The target is a short subunit dehydrogenase from Actinomycetes, possibly just one domain of it: MATWFVTGASRGIGAEIARAALAGGNNVVVAVRNPESVPDDLKNSEKVFAVALDVTDNDSIPQAVEAAVERFGGIDVLVNNAGRGLLGALEEIIDAEARSLFDLNVFG

The starting design is a 71-residue minibinder: EEEELTEEELKEIEELANIANKLYNAIKEYNGPKEPIVVVVVSNDDEEFKEELKKKLPKEIPKYYFIPFPS

Backbone model:
Amino acid sequence: MATWFVTGASRGIGAEIARAALAGGNNVVVAVRNPESVPDDLKNSEKVFAVALDVTDNDSIPQAVEAAVERFGGIDVLVNNAGRGLLGALEEIIDAEARSLFDLNVFG
Amino acid sequence: EEEELTEEELKEIEELANIANKLYNAIKEYNGPKEPIVVVVVSNDDEEFKEELKKKLPKEIPKYYFIPFPS
């Protein structure tokens, strides 16, 4: 059991990565600009912690990391997806391929 | 062939690297001795793109995994 910190996880490949990590029995920090936009299946899990993260705000990043560590005791996997949030709709097209690459990273 | 990165690709590299460095610095501050695995989601699986990005990522991390989203 590990703790994943996933940026840009409100939709698209970020949300699919978060769902896969949760399905694998891990704790998941969902770091997004608006935690209210996090899908209900993720928000309704006690293994998921949604935090506000605005990558244009230099103070937001350390605050989100600190909160994640306080919630779950540490971060084992960091997924950096935040630079692509503006194109999230295009990222949803091939979620199955992202999941295949995800398996390589975890069990590799 | 695989020579030149576009201006858009260079901007993505800068954004990803900037965010990765800020996240990793915060993790070093709060994560104690635990070293995370770092996964970077990229727009392009091109080797030249990945090599240029690696130059700007935190050097202390021995393993980076790159996940392309398909084009």

The site centers on the target strand around Leu78 and Asn80. The binder's first strand pairs with it through backbone hydrogen bonds from Ile37, Val39 and Val41. On one side, the binder's first helix covers target Phe5, Ile61, Pro62 and Val65, and the following loop meets target Ile75 and Asp76. On the other, the binder's second strand and tail reach toward target Ile94 and Leu101.

All structures and binding effects here are computed predictions, however plausible, and none has been measured. Each step mutates the binder and is compared with the reference, the best design so far.

Step 1 combines p.Glu12Arg with p.Lys22Asp, and predicted binding is about unchanged. Binder position 12 trades a glancing contact with target Arg84 for one with Ala82. In the first helix, Asp22 still rests against target Ile61 but loses the hydrogen bond that lysine makes to Asn58. That bond may be worth little, unless the other mutation offsets its loss. The starting design remains the reference.

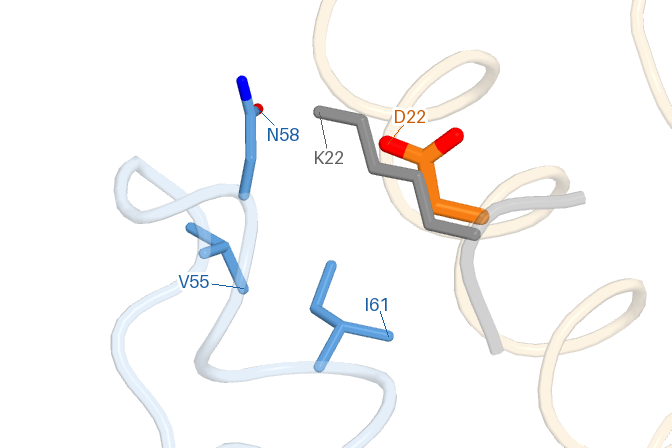
Close-up of p.Lys22Asp near target Val55, Asn58 and Ile61, with the old side chain gray, the new one orange and the target's residues blue. Each close-up shows one of several predicted models, with close polar atoms joined by dashes; the description keeps to bonds found in a majority of the models.

Step 2, p.Leu23Val with p.Lys34Arg, is also expected to make little difference. The smaller valine reaches the same hydrophobic patch as leucine: target Phe5, Ile61 and Leu78. In the binder's loop, Arg34 preserves the salt bridge to target Asp76, adds a hydrogen bond to the Gly73 backbone and lies against Gly74. Both mutations conserve the existing chemistry, and neither is kept.

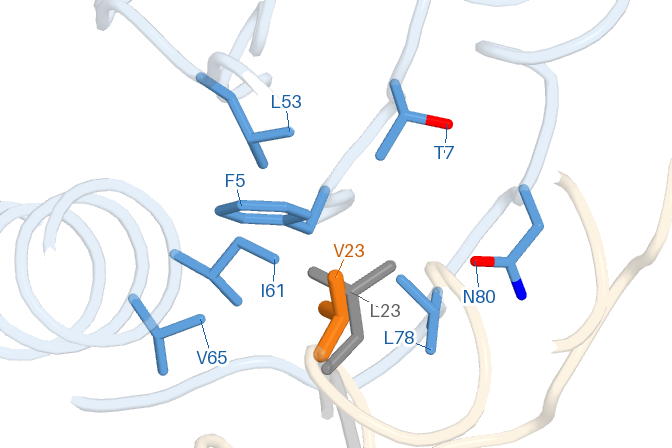
Close-up of p.Leu23Val among target residues including Phe5, Ile61 and Leu78.

In step 3, p.Leu23Tyr and p.Phe69His leave predicted binding much as it is. Binder Tyr23 holds the leucine's contacts and extends to target Thr7 and Leu53, while binder Ile27 leaves Leu78. In the tail, His69 lies against target Ile13, Leu87 and Leu90 instead of Glu91. The patch around position 23 apparently accepts side chains of quite different sizes. The reference stands.

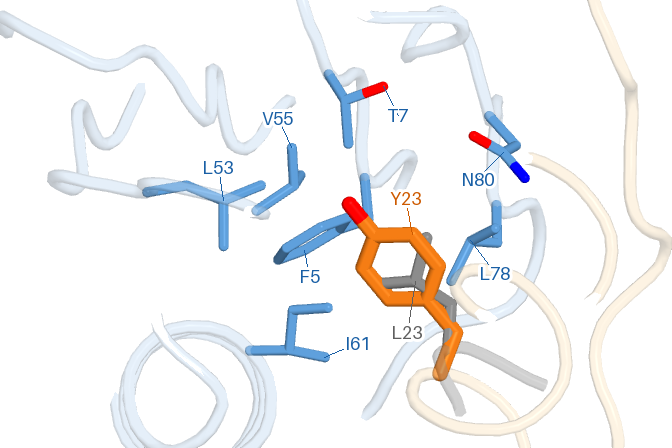
Close-up of p.Leu23Tyr with target residues including Phe5, Thr7, Leu53, Ile61 and Leu78.

With p.Glu35Ile and p.Val40Asn, the step 4 design is predicted to bind more tightly. Binder loop position 35 has no lasting target contact before or after. On the pairing strand, Val40 only grazes target Asn80, whereas Asn40 hydrogen bonds to it. An amide can both donate and accept hydrogen bonds, making it the likelier source of the gain, although the mutations are not separated. Both enter the new reference.

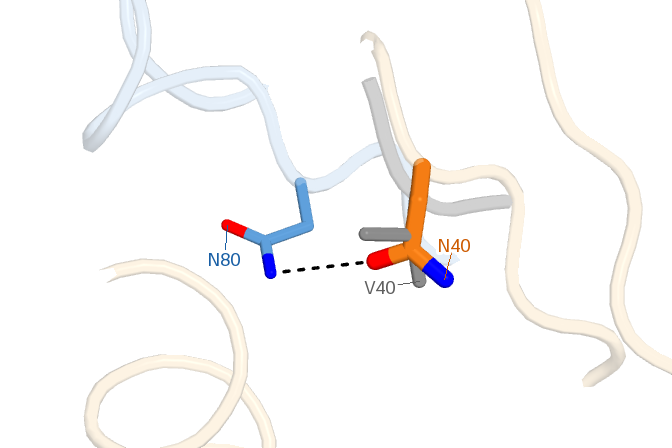
Close-up of p.Val40Asn beside target Asn80.

Step 5 introduces p.Ala26Phe and p.Val42Ala, with no clear predicted effect. From the binder's helix, Phe26 adds target Ile61 to the Pro62 and Val65 that alanine already touches, while binder Tyr30 exchanges Pro62 for Val69. Binder position 42 stays clear of the target. The ring seems to fit but mainly redistributes the packing, and the pair is dropped.

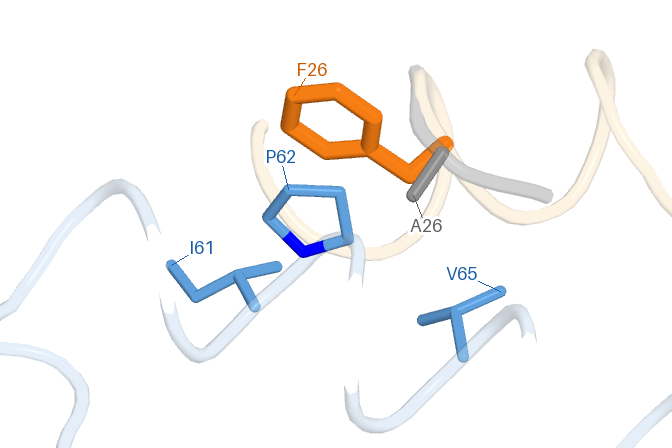
Close-up of p.Ala26Phe against target Ile61, Pro62 and Val65.

Step 6 pairs p.Asn31His with p.Pro36Phe and gives a predicted loss. In the binder's loop, His31 lacks asparagine's hydrogen bond to the backbone of target Ile75. Pro36 sits against target Ile75, Asp76 and Val77, but Phe36 lies over Leu78 and Asn80 instead. The binder shifts, and its Lys34 stops packing against target Asp76. The loop probably depends on the hydrogen bond, the compact proline or both, and the reference retains them.

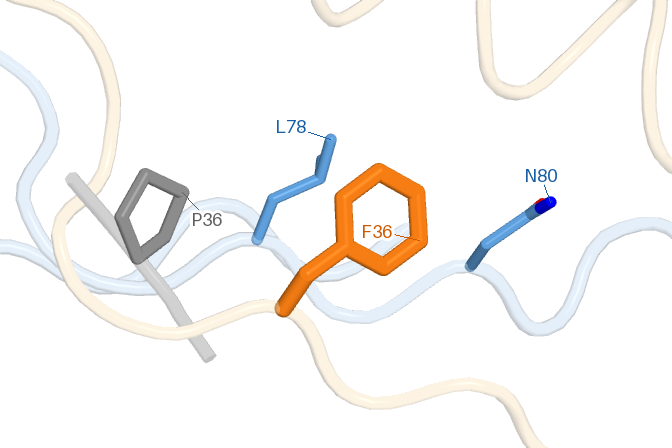
Close-up of p.Pro36Phe with target Leu78 and Asn80, the old binder laid onto the new pose.

The step 7 mutations, p.Asn31Gly and p.Ser43Asp, are expected to hurt. Binder Asp43 forms a salt bridge with target Arg84, which serine only brushes. Gly31, however, has no side chain to bond with the target's Ile75 backbone, and binder Pro36 comes away from Ile75 and Asp76. A loosened loop plausibly costs more than the new charge pair returns. Neither mutation is carried forward.

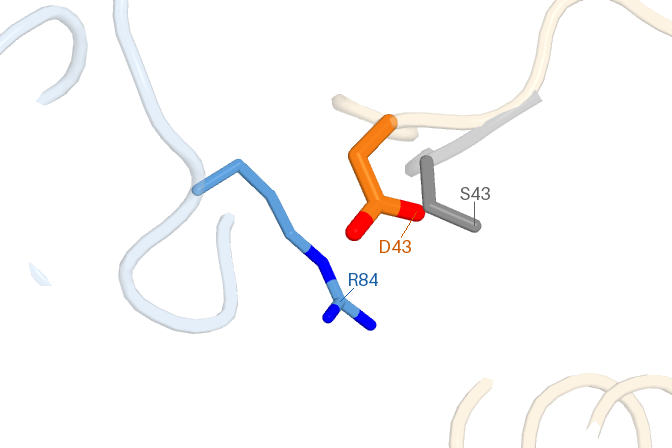
Close-up of p.Ser43Asp with target Arg84, the old binder laid onto the new pose.

Predicted binding holds level in step 8, with p.Glu15Gln and p.Ser43Thr. In the binder's helix, neutral Gln15 settles against target Gly83, which glutamate only skims. Binder Thr43, like serine, hardly reaches target Arg84. These mild changes at the rim leave the reference in place.

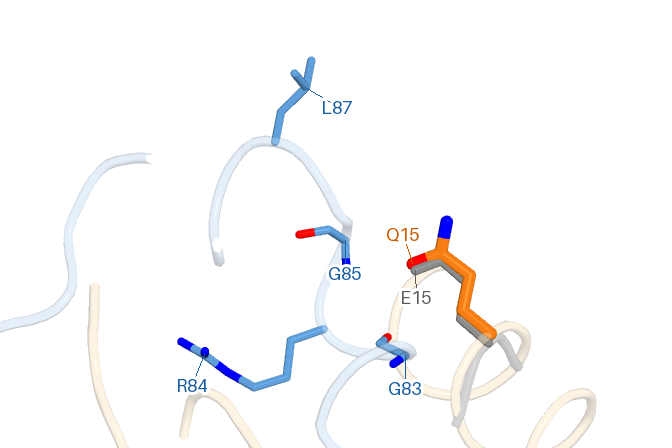
Close-up of p.Glu15Gln near target Gly83, Arg84, Gly85 and Leu87.

After p.Ile19Glu and p.Val41Leu in step 9, the binder is predicted to bind more weakly. Its Ile19 packs against target Val55 and Ala82; Glu19 keeps Val55, touches Asn80 and hydrogen bonds to Thr7. Binder Leu41 preserves the strand pairing and adds target Ile17 and Val79 to valine's contacts. Despite these additions, a carboxylate in hydrophobic surroundings may be costly to strip of water, or leucine may suit the strand less well. Both are discarded.

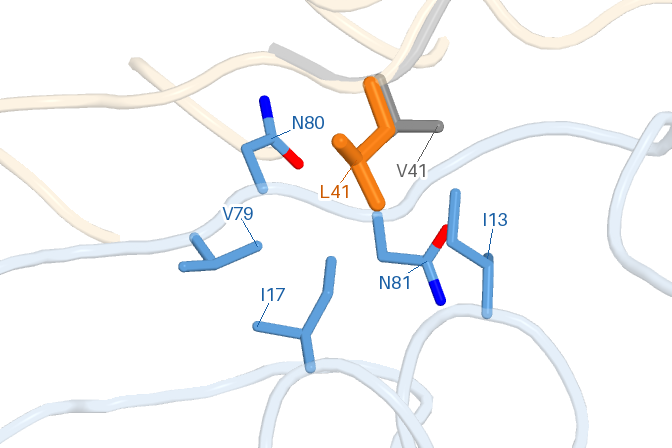
Close-up of p.Val41Leu with target Ile13, Ile17, Val79, Asn80 and Asn81, the old binder laid onto the new pose.

Step 10 brings p.Leu16Ile and p.Tyr64Leu, for a predicted gain. Binder Ile16 keeps the backbone hydrogen bond with target Asn80, and position 64, on the second strand, has no lasting target contact in either form. Elsewhere, binder Ile27 picks up target Ile75 and Leu78, while Leu23 loses target Phe5 and Pro36 loses Ile75. The contacts offer no clear explanation. This design becomes the reference.

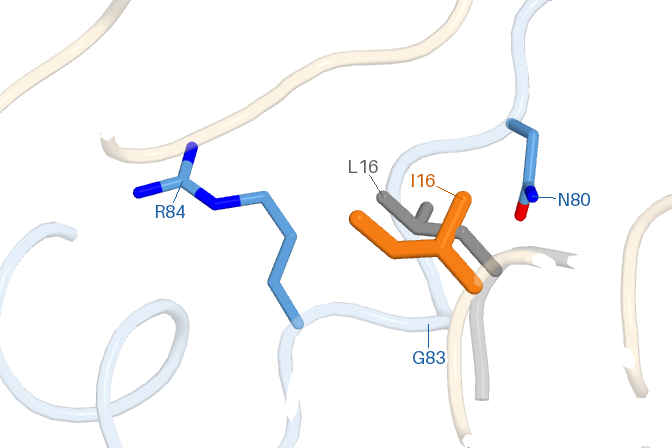
Close-up of p.Leu16Ile near target Asn80, Gly83 and Arg84.

For step 11, p.Lys22Ile and p.Val38Ile, the prediction is essentially a tie. Binder Lys22, which in this reference no longer bonds to target Asn58, packs against Ile61, and isoleucine does the same. Binder Ile38 likewise repeats valine's contact with target Leu78. The extra hydrophobic character finds no new partner at either position, and the reference is unchanged.

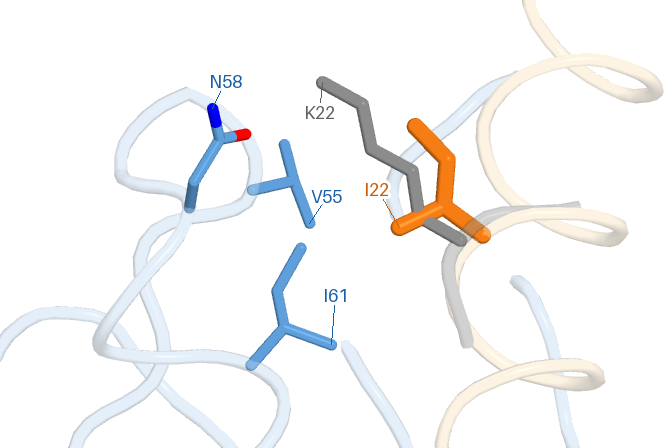
Close-up of p.Lys22Ile near target Val55, Asn58 and Ile61.

In step 12, p.Val38Leu and p.Lys50Ile are expected to help. Binder Leu38 still packs against target Leu78, and position 50, in the second helix, stays off the target. Binder Tyr24 now reaches Leu78 as Ile27 withdraws from it, and Pro36 gains target Ile75 and Val77. Leucine's shape may reorganize this cluster, though Ile50 could act through the binder's own fold. Both join the reference.

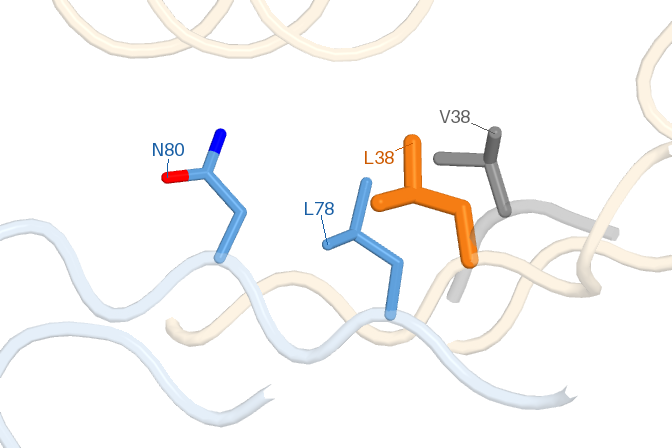
Close-up of p.Val38Leu with target Leu78 and Asn80.

Step 13, p.Glu12Lys with p.Asn40Tyr, produces a large predicted loss. Binder Lys12, like glutamate, only grazes target Arg84, though it now brings a like charge. Tyr40 presses against target Asn80 without asparagine's hydrogen bond. Binder Ile16 also loses its backbone bond to Asn80, and Leu23 and Tyr24 leave target Leu78. The bulky ring probably wedges open the middle of the interface. The pair is set aside.

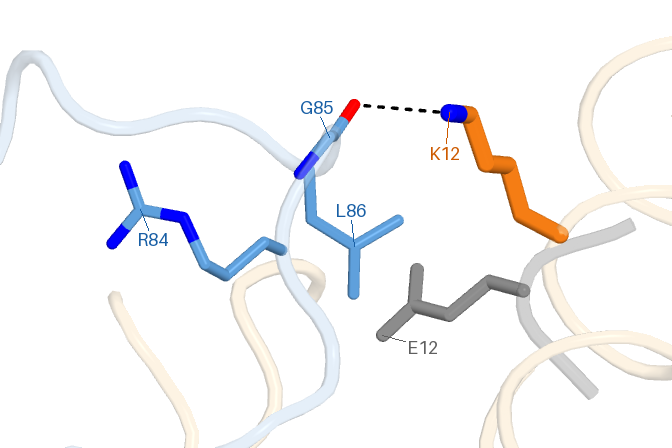
Close-up of p.Glu12Lys near target Arg84, Gly85 and Leu86.

The step 14 design, with p.Glu12Asn and p.Asn40Val, is predicted to bind more weakly. Binder position 12 remains marginal to target Arg84. Restoring Val40 removes the hydrogen bond to target Asn80, and binder Tyr65 and Phe69 lose target Leu104 and Ile93, respectively. This mirrors step 4 and supports a role for Asn40, although position 12 changes too. The reference keeps Glu12 and Asn40.

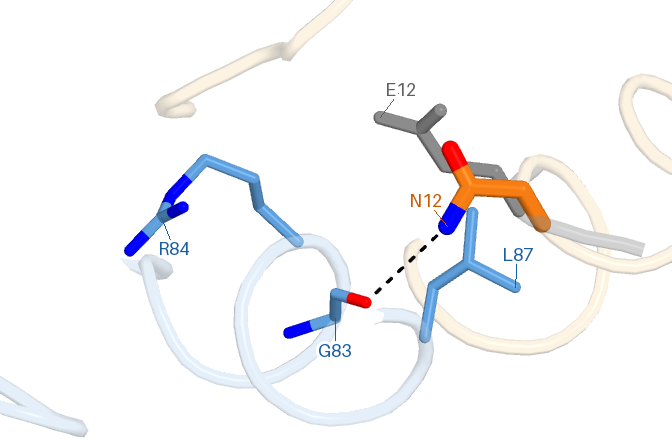
Close-up of p.Glu12Asn near target Gly83, Arg84 and Leu87, the old binder laid onto the new pose.

Step 15 applies p.Ile16Tyr and p.Pro36Gly, which are expected to hurt badly. Binder Tyr16 hydrogen bonds to the backbone of target Asn80 and packs against that residue and Ala82. Gly36 gives up proline's contacts with target Ile75, Asp76 and Val77. The binder shifts, as it does in step 6, and its Tyr24 leaves target Leu78. Losing the proline is a common thread, but tyrosine's bulk may contribute. Neither mutation is kept.

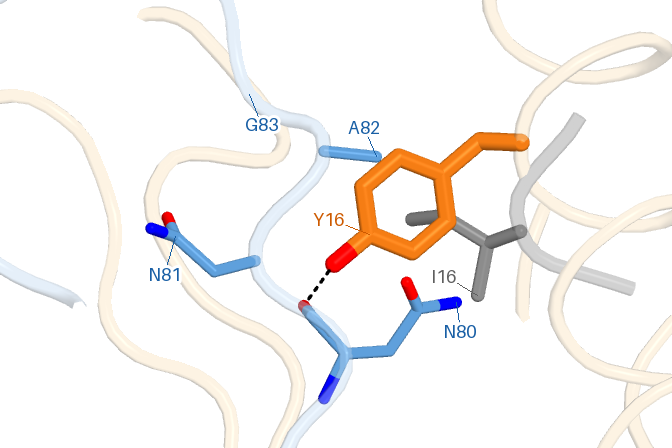
Close-up of p.Ile16Tyr with target Asn80, Asn81, Ala82 and Gly83.

With p.Glu12Asp and p.Val39Ile, step 16 yields a predicted loss. Binder Asp12 gains a salt bridge to target Arg84. Ile39 maintains the strand pairing and its contact with target Val79, but trades Leu104 for Trp4 and Val77. Binder Tyr65, Ile67 and Phe69 lose target Leu104, Leu101 and Leu90, respectively, suggesting that the larger side chain disturbs this flank. The reference stands.

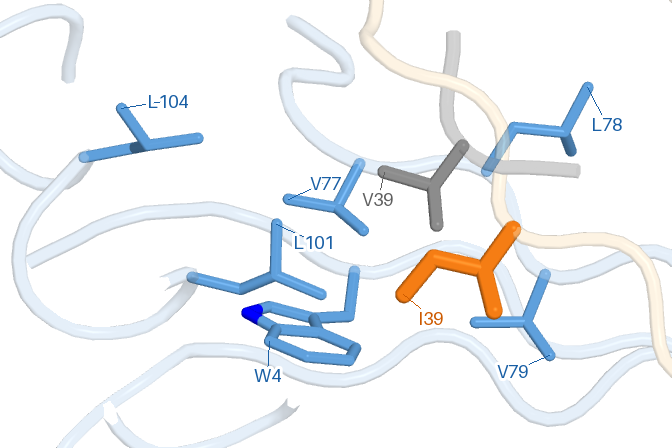
Close-up of p.Val39Ile among target residues including Trp4, Val77, Val79 and Leu104.

The best design overall comes from step 12 and carries p.Leu16Ile, p.Glu35Ile, p.Val38Leu, p.Val40Asn, p.Lys50Ile and p.Tyr64Leu. It is predicted to bind far more tightly than the start, with a confidently modelled interface: EEEELTEEELKEIEEIANIANKLYNAIKEYNGPKIPILVNVVSNDDEEFIEELKKKLPKEIPKLYFIPFPS

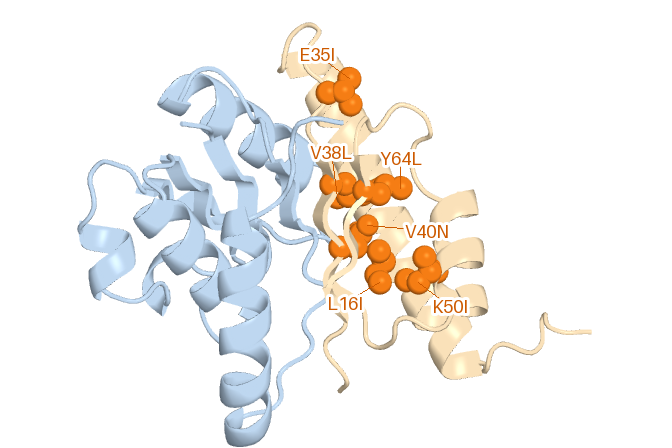
The whole final complex, with the target pale blue, the binder pale orange and the side chains that differ from the start as orange spheres.

The predictions favor a binder strand paired with target Asp76, Leu78 and Asn80, with valines at binder positions 39 and 41, leucine at 38 against Leu78, and asparagine at 40 to hydrogen bond with Asn80. The helix should present aliphatic side chains at 16 and 19 and cover target Phe5, Ile61, Pro62 and Val65 with nonpolar surface, with some freedom of size at binder positions 23 and 26. The loop fares best with Asn31 bonding to the target's Ile75 backbone, Pro36 beside it, and a positive charge at 34 facing target Asp76. On the far flank, binder Tyr65, Ile67 and Phe69 cover target Leu104, Leu101 and Ile94.

Since every mutation is tested with a partner, these preferences remain inferences. The predictions argue against replacing binder Asn31, Pro36 or Asn40, putting an aromatic ring at 16, placing a charge at 19, or enlarging 39 and 41. They also give no reason to chase salt bridges to target Arg84, as both designs that gain one are predicted to bind more weakly.